# Nanobody substitutions against an Acidocella single-stranded DNA-binding protein

The target was a single-stranded DNA-binding protein from Acidocella sp.

Target sequence: MGSVNKVIIVGCLGKDPEIRITQRSGVKVVTLNVATRESWQDQKSGDWREHTEWHRVVIMNEALGAVAAKNLRKGAKIYIEGKLLTRKWTDPSGVARFTAEINVGRHHGTLTLLEPDQGSEGEEKESASFCEQKEAKKLF

Starting nanobody, numbered sequentially along the chain: QVQLVESGGGLVQVGGSLRLSCVVSGSNFDNAVVGWYRQAPGKRREMVADIFDDGDAKYAGSVKGRFTISRDNAKKTSYLQMNNVKPEDTGVYYCRLLLLNDYWGQGTQVTVSS

Co-folded model of the target and the binder:
């Protein structure tokens, strides 16, 4: 076939994984909120600027979802391969809404925990700080 | 470093039984999903069974009712009990540890003879 649908991100969790049960099938689905951040230097001011983009990741693979829910915590740095899917839903006022999600399915996609393995050394603390989010101050 | 060591493979007669073992070191075994996969010559590696951290097990349709996966968290070991084996069960059996990083054993050969 002639189509490609692949999303690849490296980012960090803004909160612990969430388990959601689908209304139609009762299936447990694990979701992640993943931040990716880029920075650049403003040509006018010379100041460094940042933008954080939040991605909703939906893990449909039951085994991977269970492991993610058990082993991931807020701040974890992860590598993700999935598909970009748009979920349609109807809000309480009857208006159609669309949510972009990165889908990690049963037969496609990858979720890999990245450094640090376990920061018993000391040197890994600096790299992990880029992904930390304060609970009360996290605004998307 | 995570290591997975499979054992228990070999030659078994059609209708016979064989028990495979996978000993895991260097990981948080208790939080992992442990799987057994197999690959026959000329075929893709396929899932045989998964066992979740809470002991729930899932099986490929081709082995359901004949194979049983289990785990012993104290020994960091998973077992695959293969009963009533068939010629199509022949292949290399791999232990898989899923902790978000995939870890694979080296494989153990199972050969079903008539």
């Amino acid at each position: 076939m002639g189509s490609v649908n692949k999303v690849i991100i490296v980012g960090c969790l803004g909160k612990d994984p969430e388990i959601r049960i689908t209304q139609r099938s009762g299936v447990k689905v694990v979701t992640l909120n993943v931040a990716t951040r880029e920075s650049w230097q403003d040509q006018k001011s010379g100041d460094w600027r940042e933008h954080t983009e939040w991605h909703r990741v939906v893990i449909m693979n039951e085994a991977l979802g269970a492991v993610a829910a058990k082993n991931l915590r807020k701040g974890a740095k992860i590598y993700i391969e999935g598909k970009l899917l748009t979920r349609k839903w109807t809000d309480p006022s009857g208006v159609a809404r669309f949510t972009a999600e990165i889908n990690v399915g049963r037969h496609h996609g990858t979720l890999t925990l990245l450094e640090p393995d376990q920061g018993s050394e000391g040197e890994e603390k600096e790299s992990a700080s880029f992904c930390e989010q304060k609970e009360a101050k996290k605004l998307f | 470093q995570v290591q997975l060591v499979e054992s228990g493979g070999g030659l078994v007669q059609v209708g016979g039984s064989l028990r495979l073992s996978c000993v895991v070191s260097g990981s948080n075994f208790d939080n992992a999903v442990v799987g057994w996969y197999r690959q026959a010559p000329g075929k893709r590696r396929e899932m045989v069974a998964d066992i979740f951290d809470d002991g729930d097990a899932k099986y490929a349709g081709s082995v359901k009712g004949r194979f049983t996966i289990s785990r012993d968290n104290a020994k960091k070991t998973s077992y695959l009990q293969m009963n009533n084996v068939k010629p199509e069960d022949t292949g290399v059996y791999y232990c898989r540890l899923l902790l978000l990083n995939d870890y694979w054993g080296q494989g153990t050969q199972v050969t079903v003879s008539s």

All structures and binding outcomes here were computed predictions, not measurements.

## D53Y and K58R

The first candidate changed two CDR2 residues, neither with definable contacts because the starting design had no reliable placement. The pair left the nanobody a far stronger predicted binder, and it became the parent for further substitutions.

Y53 packed against the target's helical A66 and K70 and hydrogen-bonded to the A66 backbone, while R58 formed a salt bridge with target E62. Either substitution, or both, could have anchored the complex.

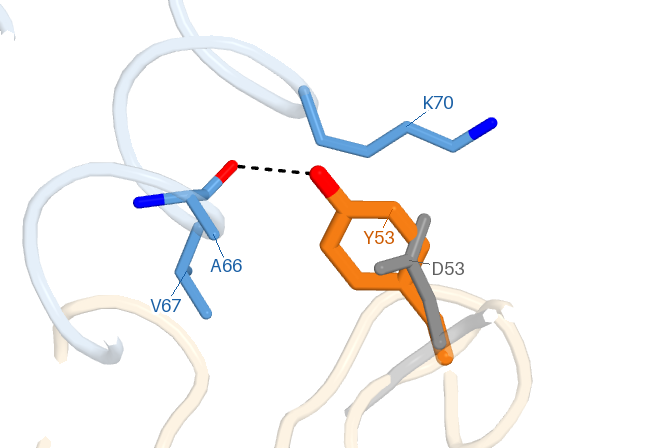
D53Y beside target A66, V67 and K70, with the old side chain gray, the new one orange and target residues blue. In every panel, a dashed line is a polar contact in that particular model; only those that persist from model to model count as bonds in the text.

## D56K

In CDR2, D56 made no consistent contact with the target. The short version for D56K: likely better binding, so it was carried forward.

K56 joined R58 in pairing with target E62. Reversing the charge probably turned an unfavorable neighbor of that glutamate into a partner.

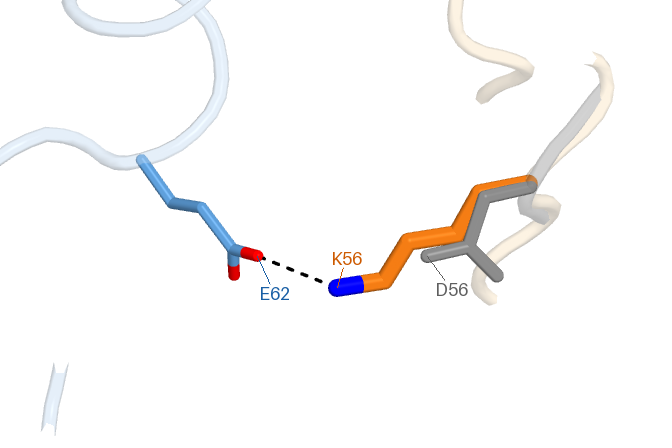
D56K beside target E62.

## L99Q

L99, in CDR3, only grazed target V67 and N71. For the L99Q variant, predicted affinity held about steady, and the parent was kept.

Glutamine remained just as peripheral, which may explain the tolerance. Elsewhere, Y53 gained packing against target V67, and N31 lost a hydrogen bond to target N71.

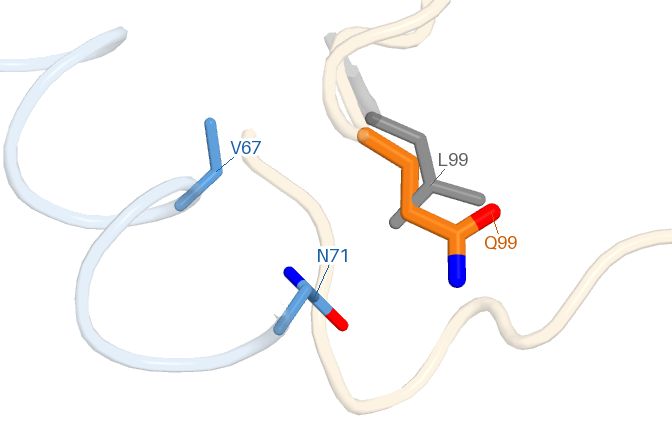
L99Q beside target V67 and N71.

## N31Y and Y53D

N31, in CDR1, touched target K70 and made two hydrogen bonds to N71, while Y53 lay against target A66 and K70. These substitutions left a far weaker predicted binder, and the parent stayed.

Y31 packed against target K70 and N71 without the hydrogen bonds. D53 formed a salt bridge with K70 but lost A66, and R58 came near the like-charged target R106. The new ion pair apparently could not offset these changes.

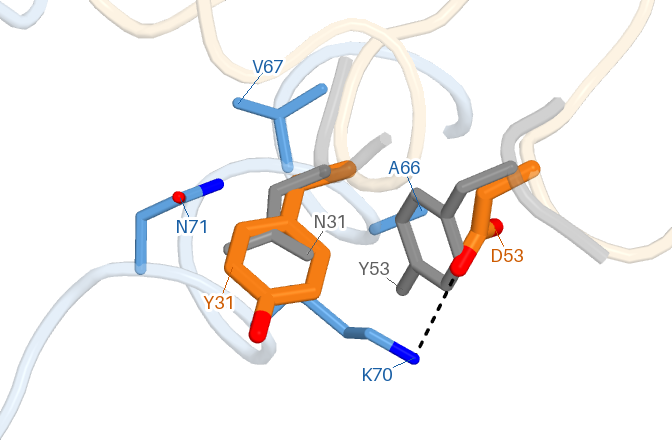
N31Y and Y53D beside target A66, V67, K70 and N71.

## F52Y and Y53G

F52, in CDR2, rested on target E62, A63 and A66, next to Y53's site on the same helix. The verdict on this pair: likely much worse binding, so neither was kept.

Y52 preserved the packing and added a hydrogen bond to the backbone of target A63, but G53 made no lasting contact. Losing the ring at 53 was the likelier cause.

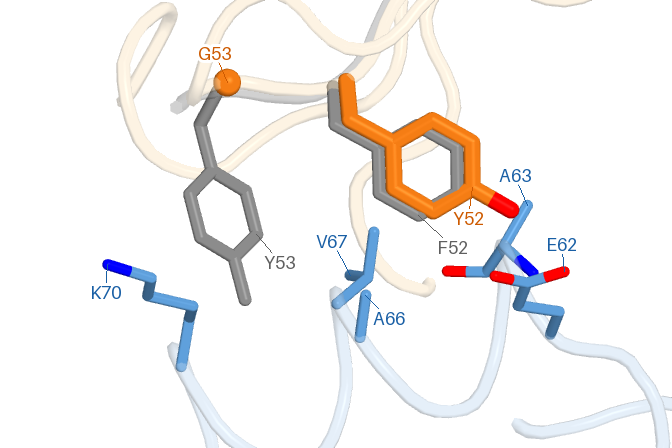
F52Y and Y53G beside target E62, A63, A66, V67 and K70.

## R58Y and L99I

R58 paired with target E62, and L99 brushed target V67 and N71. With both replaced, predicted affinity was roughly unchanged, and the parent remained.

Both salt bridges to E62 disappeared, as did L100's contact with target V67. However, the I99 backbone hydrogen-bonded to target N71, Y53 reached V67, and N101 engaged target T112 and L113. Gains and losses may have cancelled.

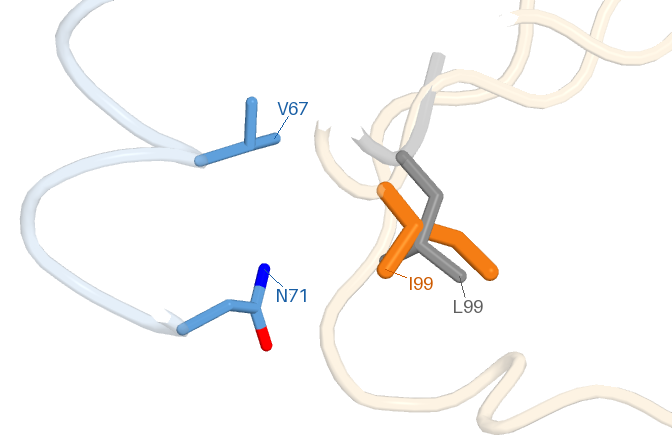
L99I beside target V67 and N71.

## Y53D and R58K

This candidate restored the starting residues where Y53 met target A66 and K70 and R58 met target E62. The reversal made the nanobody a much weaker predicted binder and was discarded.

K58 kept the salt bridge, and D53 packed and paired with target K70. The missing A66 contacts pointed to tyrosine as the more important loss.

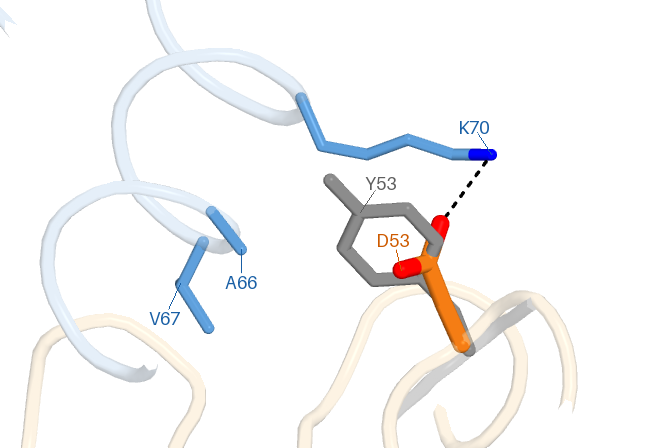
Y53D beside target A66, V67 and K70.

## V33L and Y53N

V33, in CDR1, sat against target A63 and V67, and Y53 against target A66 and K70. In short: likely far worse binding, with the parent retained.

No dependable complex emerged. Leucine may have crowded the helix, or asparagine may have covered too little of it.

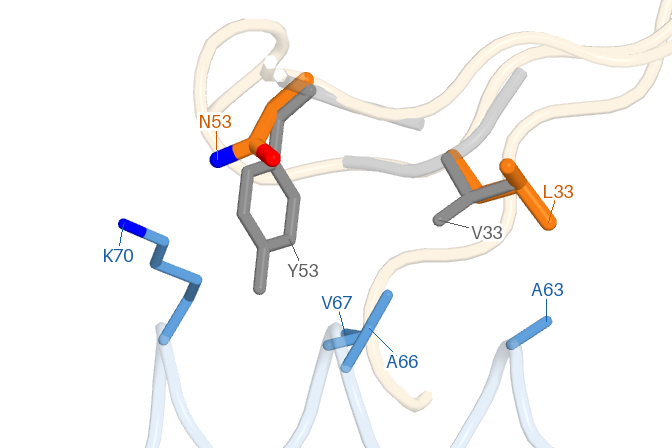
V33L and Y53N with target A63, A66, V67 and K70.

## F52G and R58G

F52 covered target E62, A63 and A66, while R58 supplied a positive charge to E62. For this variant, predicted affinity declined sharply, and it was dropped.

The nanobody could not be placed with confidence. Two glycines removed both side chains and may also have loosened CDR2.

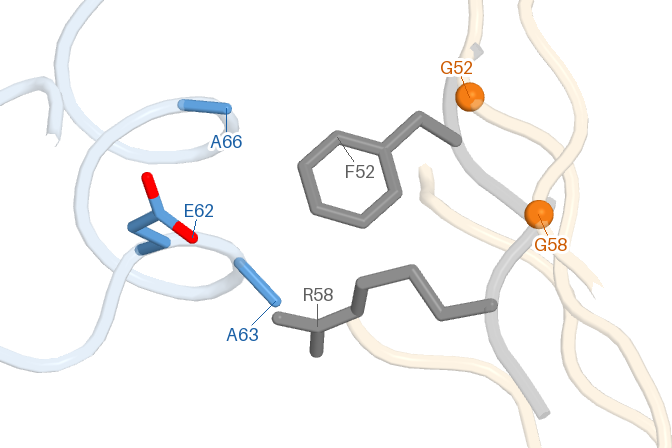
F52G and R58G with target E62, A63 and A66.

## N31H and L100I

N31 contacted target K70 and N71. L100, in CDR3, nestled among target V67, A68, L72, L111 and L113. The substitutions yielded a far weaker predicted binder, so the parent stood.

The nanobody shifted, losing K56's salt bridge. H31 touched target I21, while I100 made hydrogen bonds through its backbone to target I21 and R56 and packed against target V58 and R87. These contacts did not reveal which substitution caused the move.

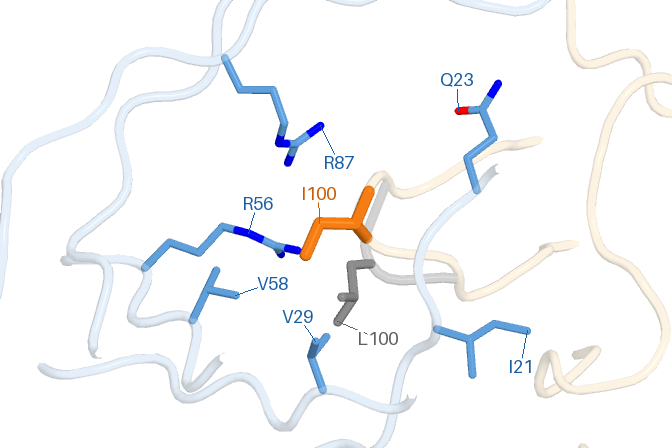
L100I near target I21, R56, V58 and R87, with the old binder laid onto the new pose.

## D50I and K56Y

D50, in CDR2, scarcely reached target A63, and K56 paired with target E62. The outlook for this pair: likely worse binding, and neither was adopted.

Neither new side chain found a steady partner. The lost salt bridge was a plausible cause, although D50I may have contributed.

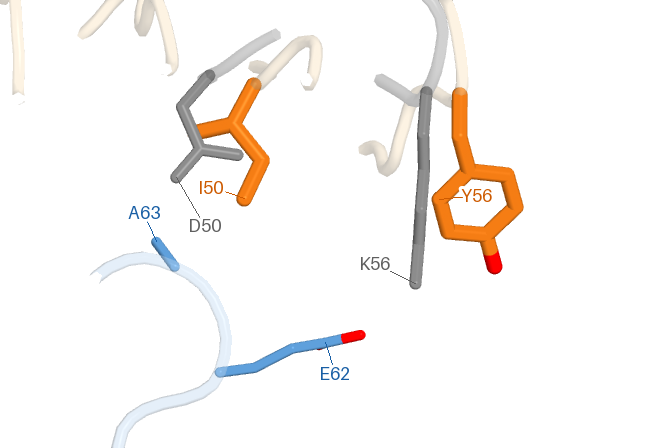
D50I and K56Y beside target E62 and A63.

## Y53V

Here Y53 alone was replaced, testing its hydrogen bond to target A66 and its packing against A66 and K70. Predicted affinity fell steeply, and tyrosine stayed.

V53 made no stable contact, and the nanobody changed position. Hydrophobicity alone seemed insufficient without tyrosine's reach and hydroxyl group.

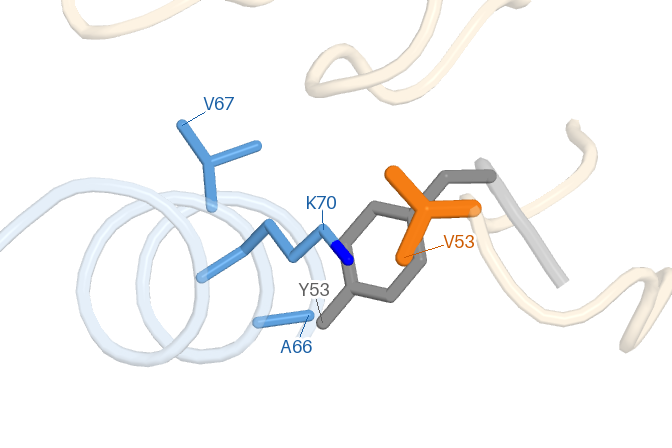
Y53V with target A66, V67 and K70.

## V33M and Y53E

V33 packed against target A63 and V67, and Y53 against target A66 and K70. Replacing them left a much weaker predicted binder, which was set aside.

There was no trustworthy binding geometry to inspect. Losing tyrosine could have been enough, so methionine's own effect remained unknown.

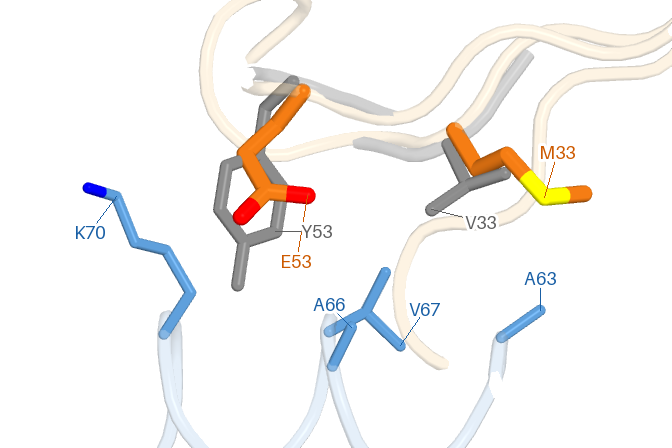
V33M and Y53E with target A63, A66, V67 and K70.

## F52R

F52's ring lay over target E62, A63 and A66. The short version for F52R: likely far worse binding, so phenylalanine was retained.

Despite the nearby glutamate, arginine gave no convincing complex. A flexible, charged side chain probably suited the two alanines less well than a flat nonpolar ring.

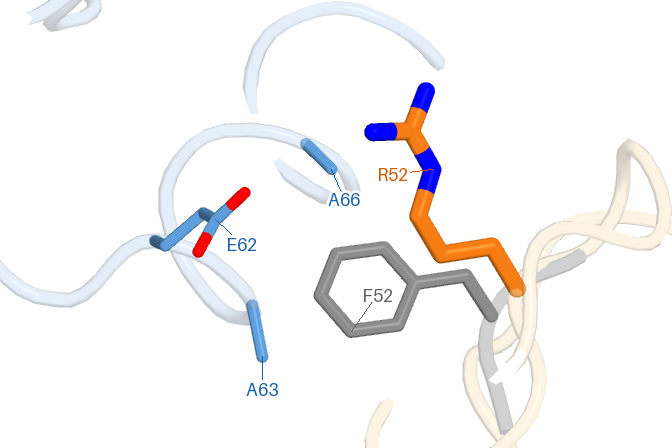
F52R with target E62, A63 and A66.

## V33I and L100R

V33 touched target A63 and V67, while L100 occupied the nonpolar patch around target L72 and L111. For this candidate, predicted affinity dropped heavily, and the parent was unchanged.

Its placement was unresolved. Burying a charge among leucines would be costly, though the larger residue at 33 could also have interfered.

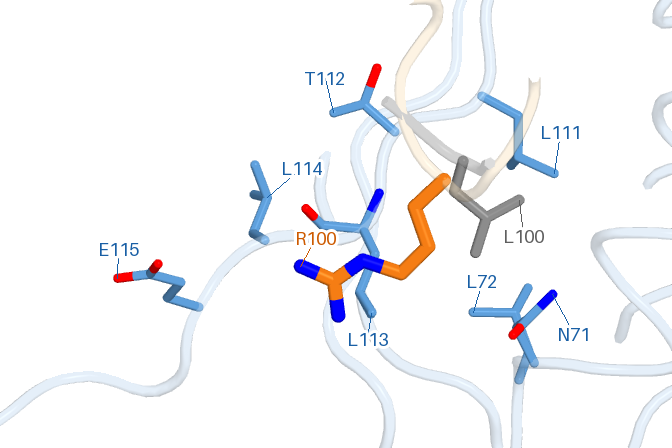
L100R near target L72, L111 and L113, with the variant laid onto the earlier design's pose.

## L99Q and L100V

L99 skimmed target V67 and N71, and L100 contacted target V67, A68, L72, L111 and L113. This pair left the nanobody a stronger predicted binder and was carried forward.

V100 kept target V67, L72 and L111. The Q99 backbone hydrogen-bonded to target N71, although N31 lost one such bond. N101 now packed against target T112 and L113 and hydrogen-bonded to the L113 backbone. Because L99Q alone had been neutral, valine probably mattered, alone or with glutamine, perhaps by letting CDR3 settle closer.

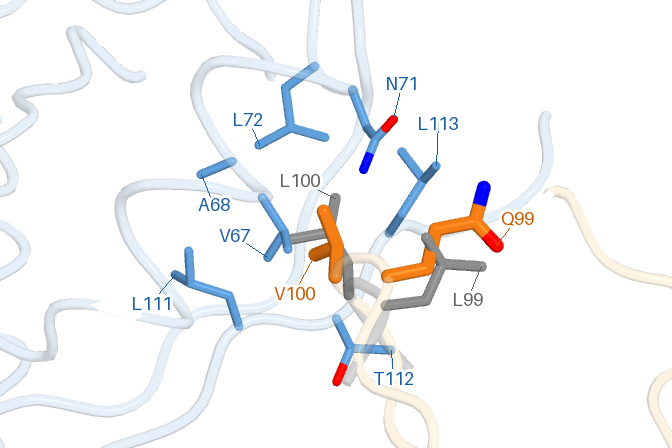
L99Q and L100V beside target V67, N71, L72, L111, T112 and L113.

## The resulting design

The best design combined D53Y, D56K, K58R, L99Q and L100V. It had a confidently modelled interface and far better predicted binding than the start.

Final sequence: QVQLVESGGGLVQVGGSLRLSCVVSGSNFDNAVVGWYRQAPGKRREMVADIFYDGKARYAGSVKGRFTISRDNAKKTSYLQMNNVKPEDTGVYYCRLLQVNDYWGQGTQVTVSS

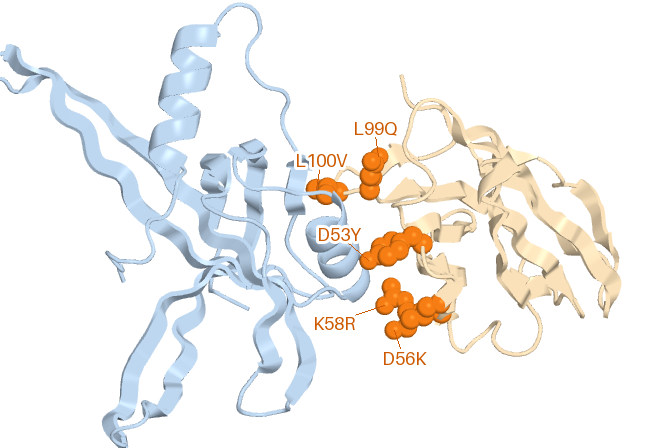
The whole final complex, with the target pale blue, the binder pale orange and side chains that differ from the start as orange spheres.

## What this target wants

The predictions favored a binder that covered the target's helix from E62 to N71 and reached the strand at L111 to L113. Binder F52 and Y53 supplied aromatic packing, with tyrosine also hydrogen-bonding to the helix. Binder V33 and L98 added nonpolar contacts around target A63 and V67.

Positive charge near target E62 was favored, most clearly at binder position 56, while R58 appeared more replaceable. A compact nonpolar residue suited binder position 100, with valine preferred alongside Q99. Position 99 tolerated varied side chains, and its backbone, like that of N31, could bond to target N71. Binder N101 extended the interface to the strand.

The predictions argued against replacing Y53 or removing the ring at 52. Larger residues at 31 or 33 and a charge at 100 also warranted caution, although each was tested only alongside another substitution.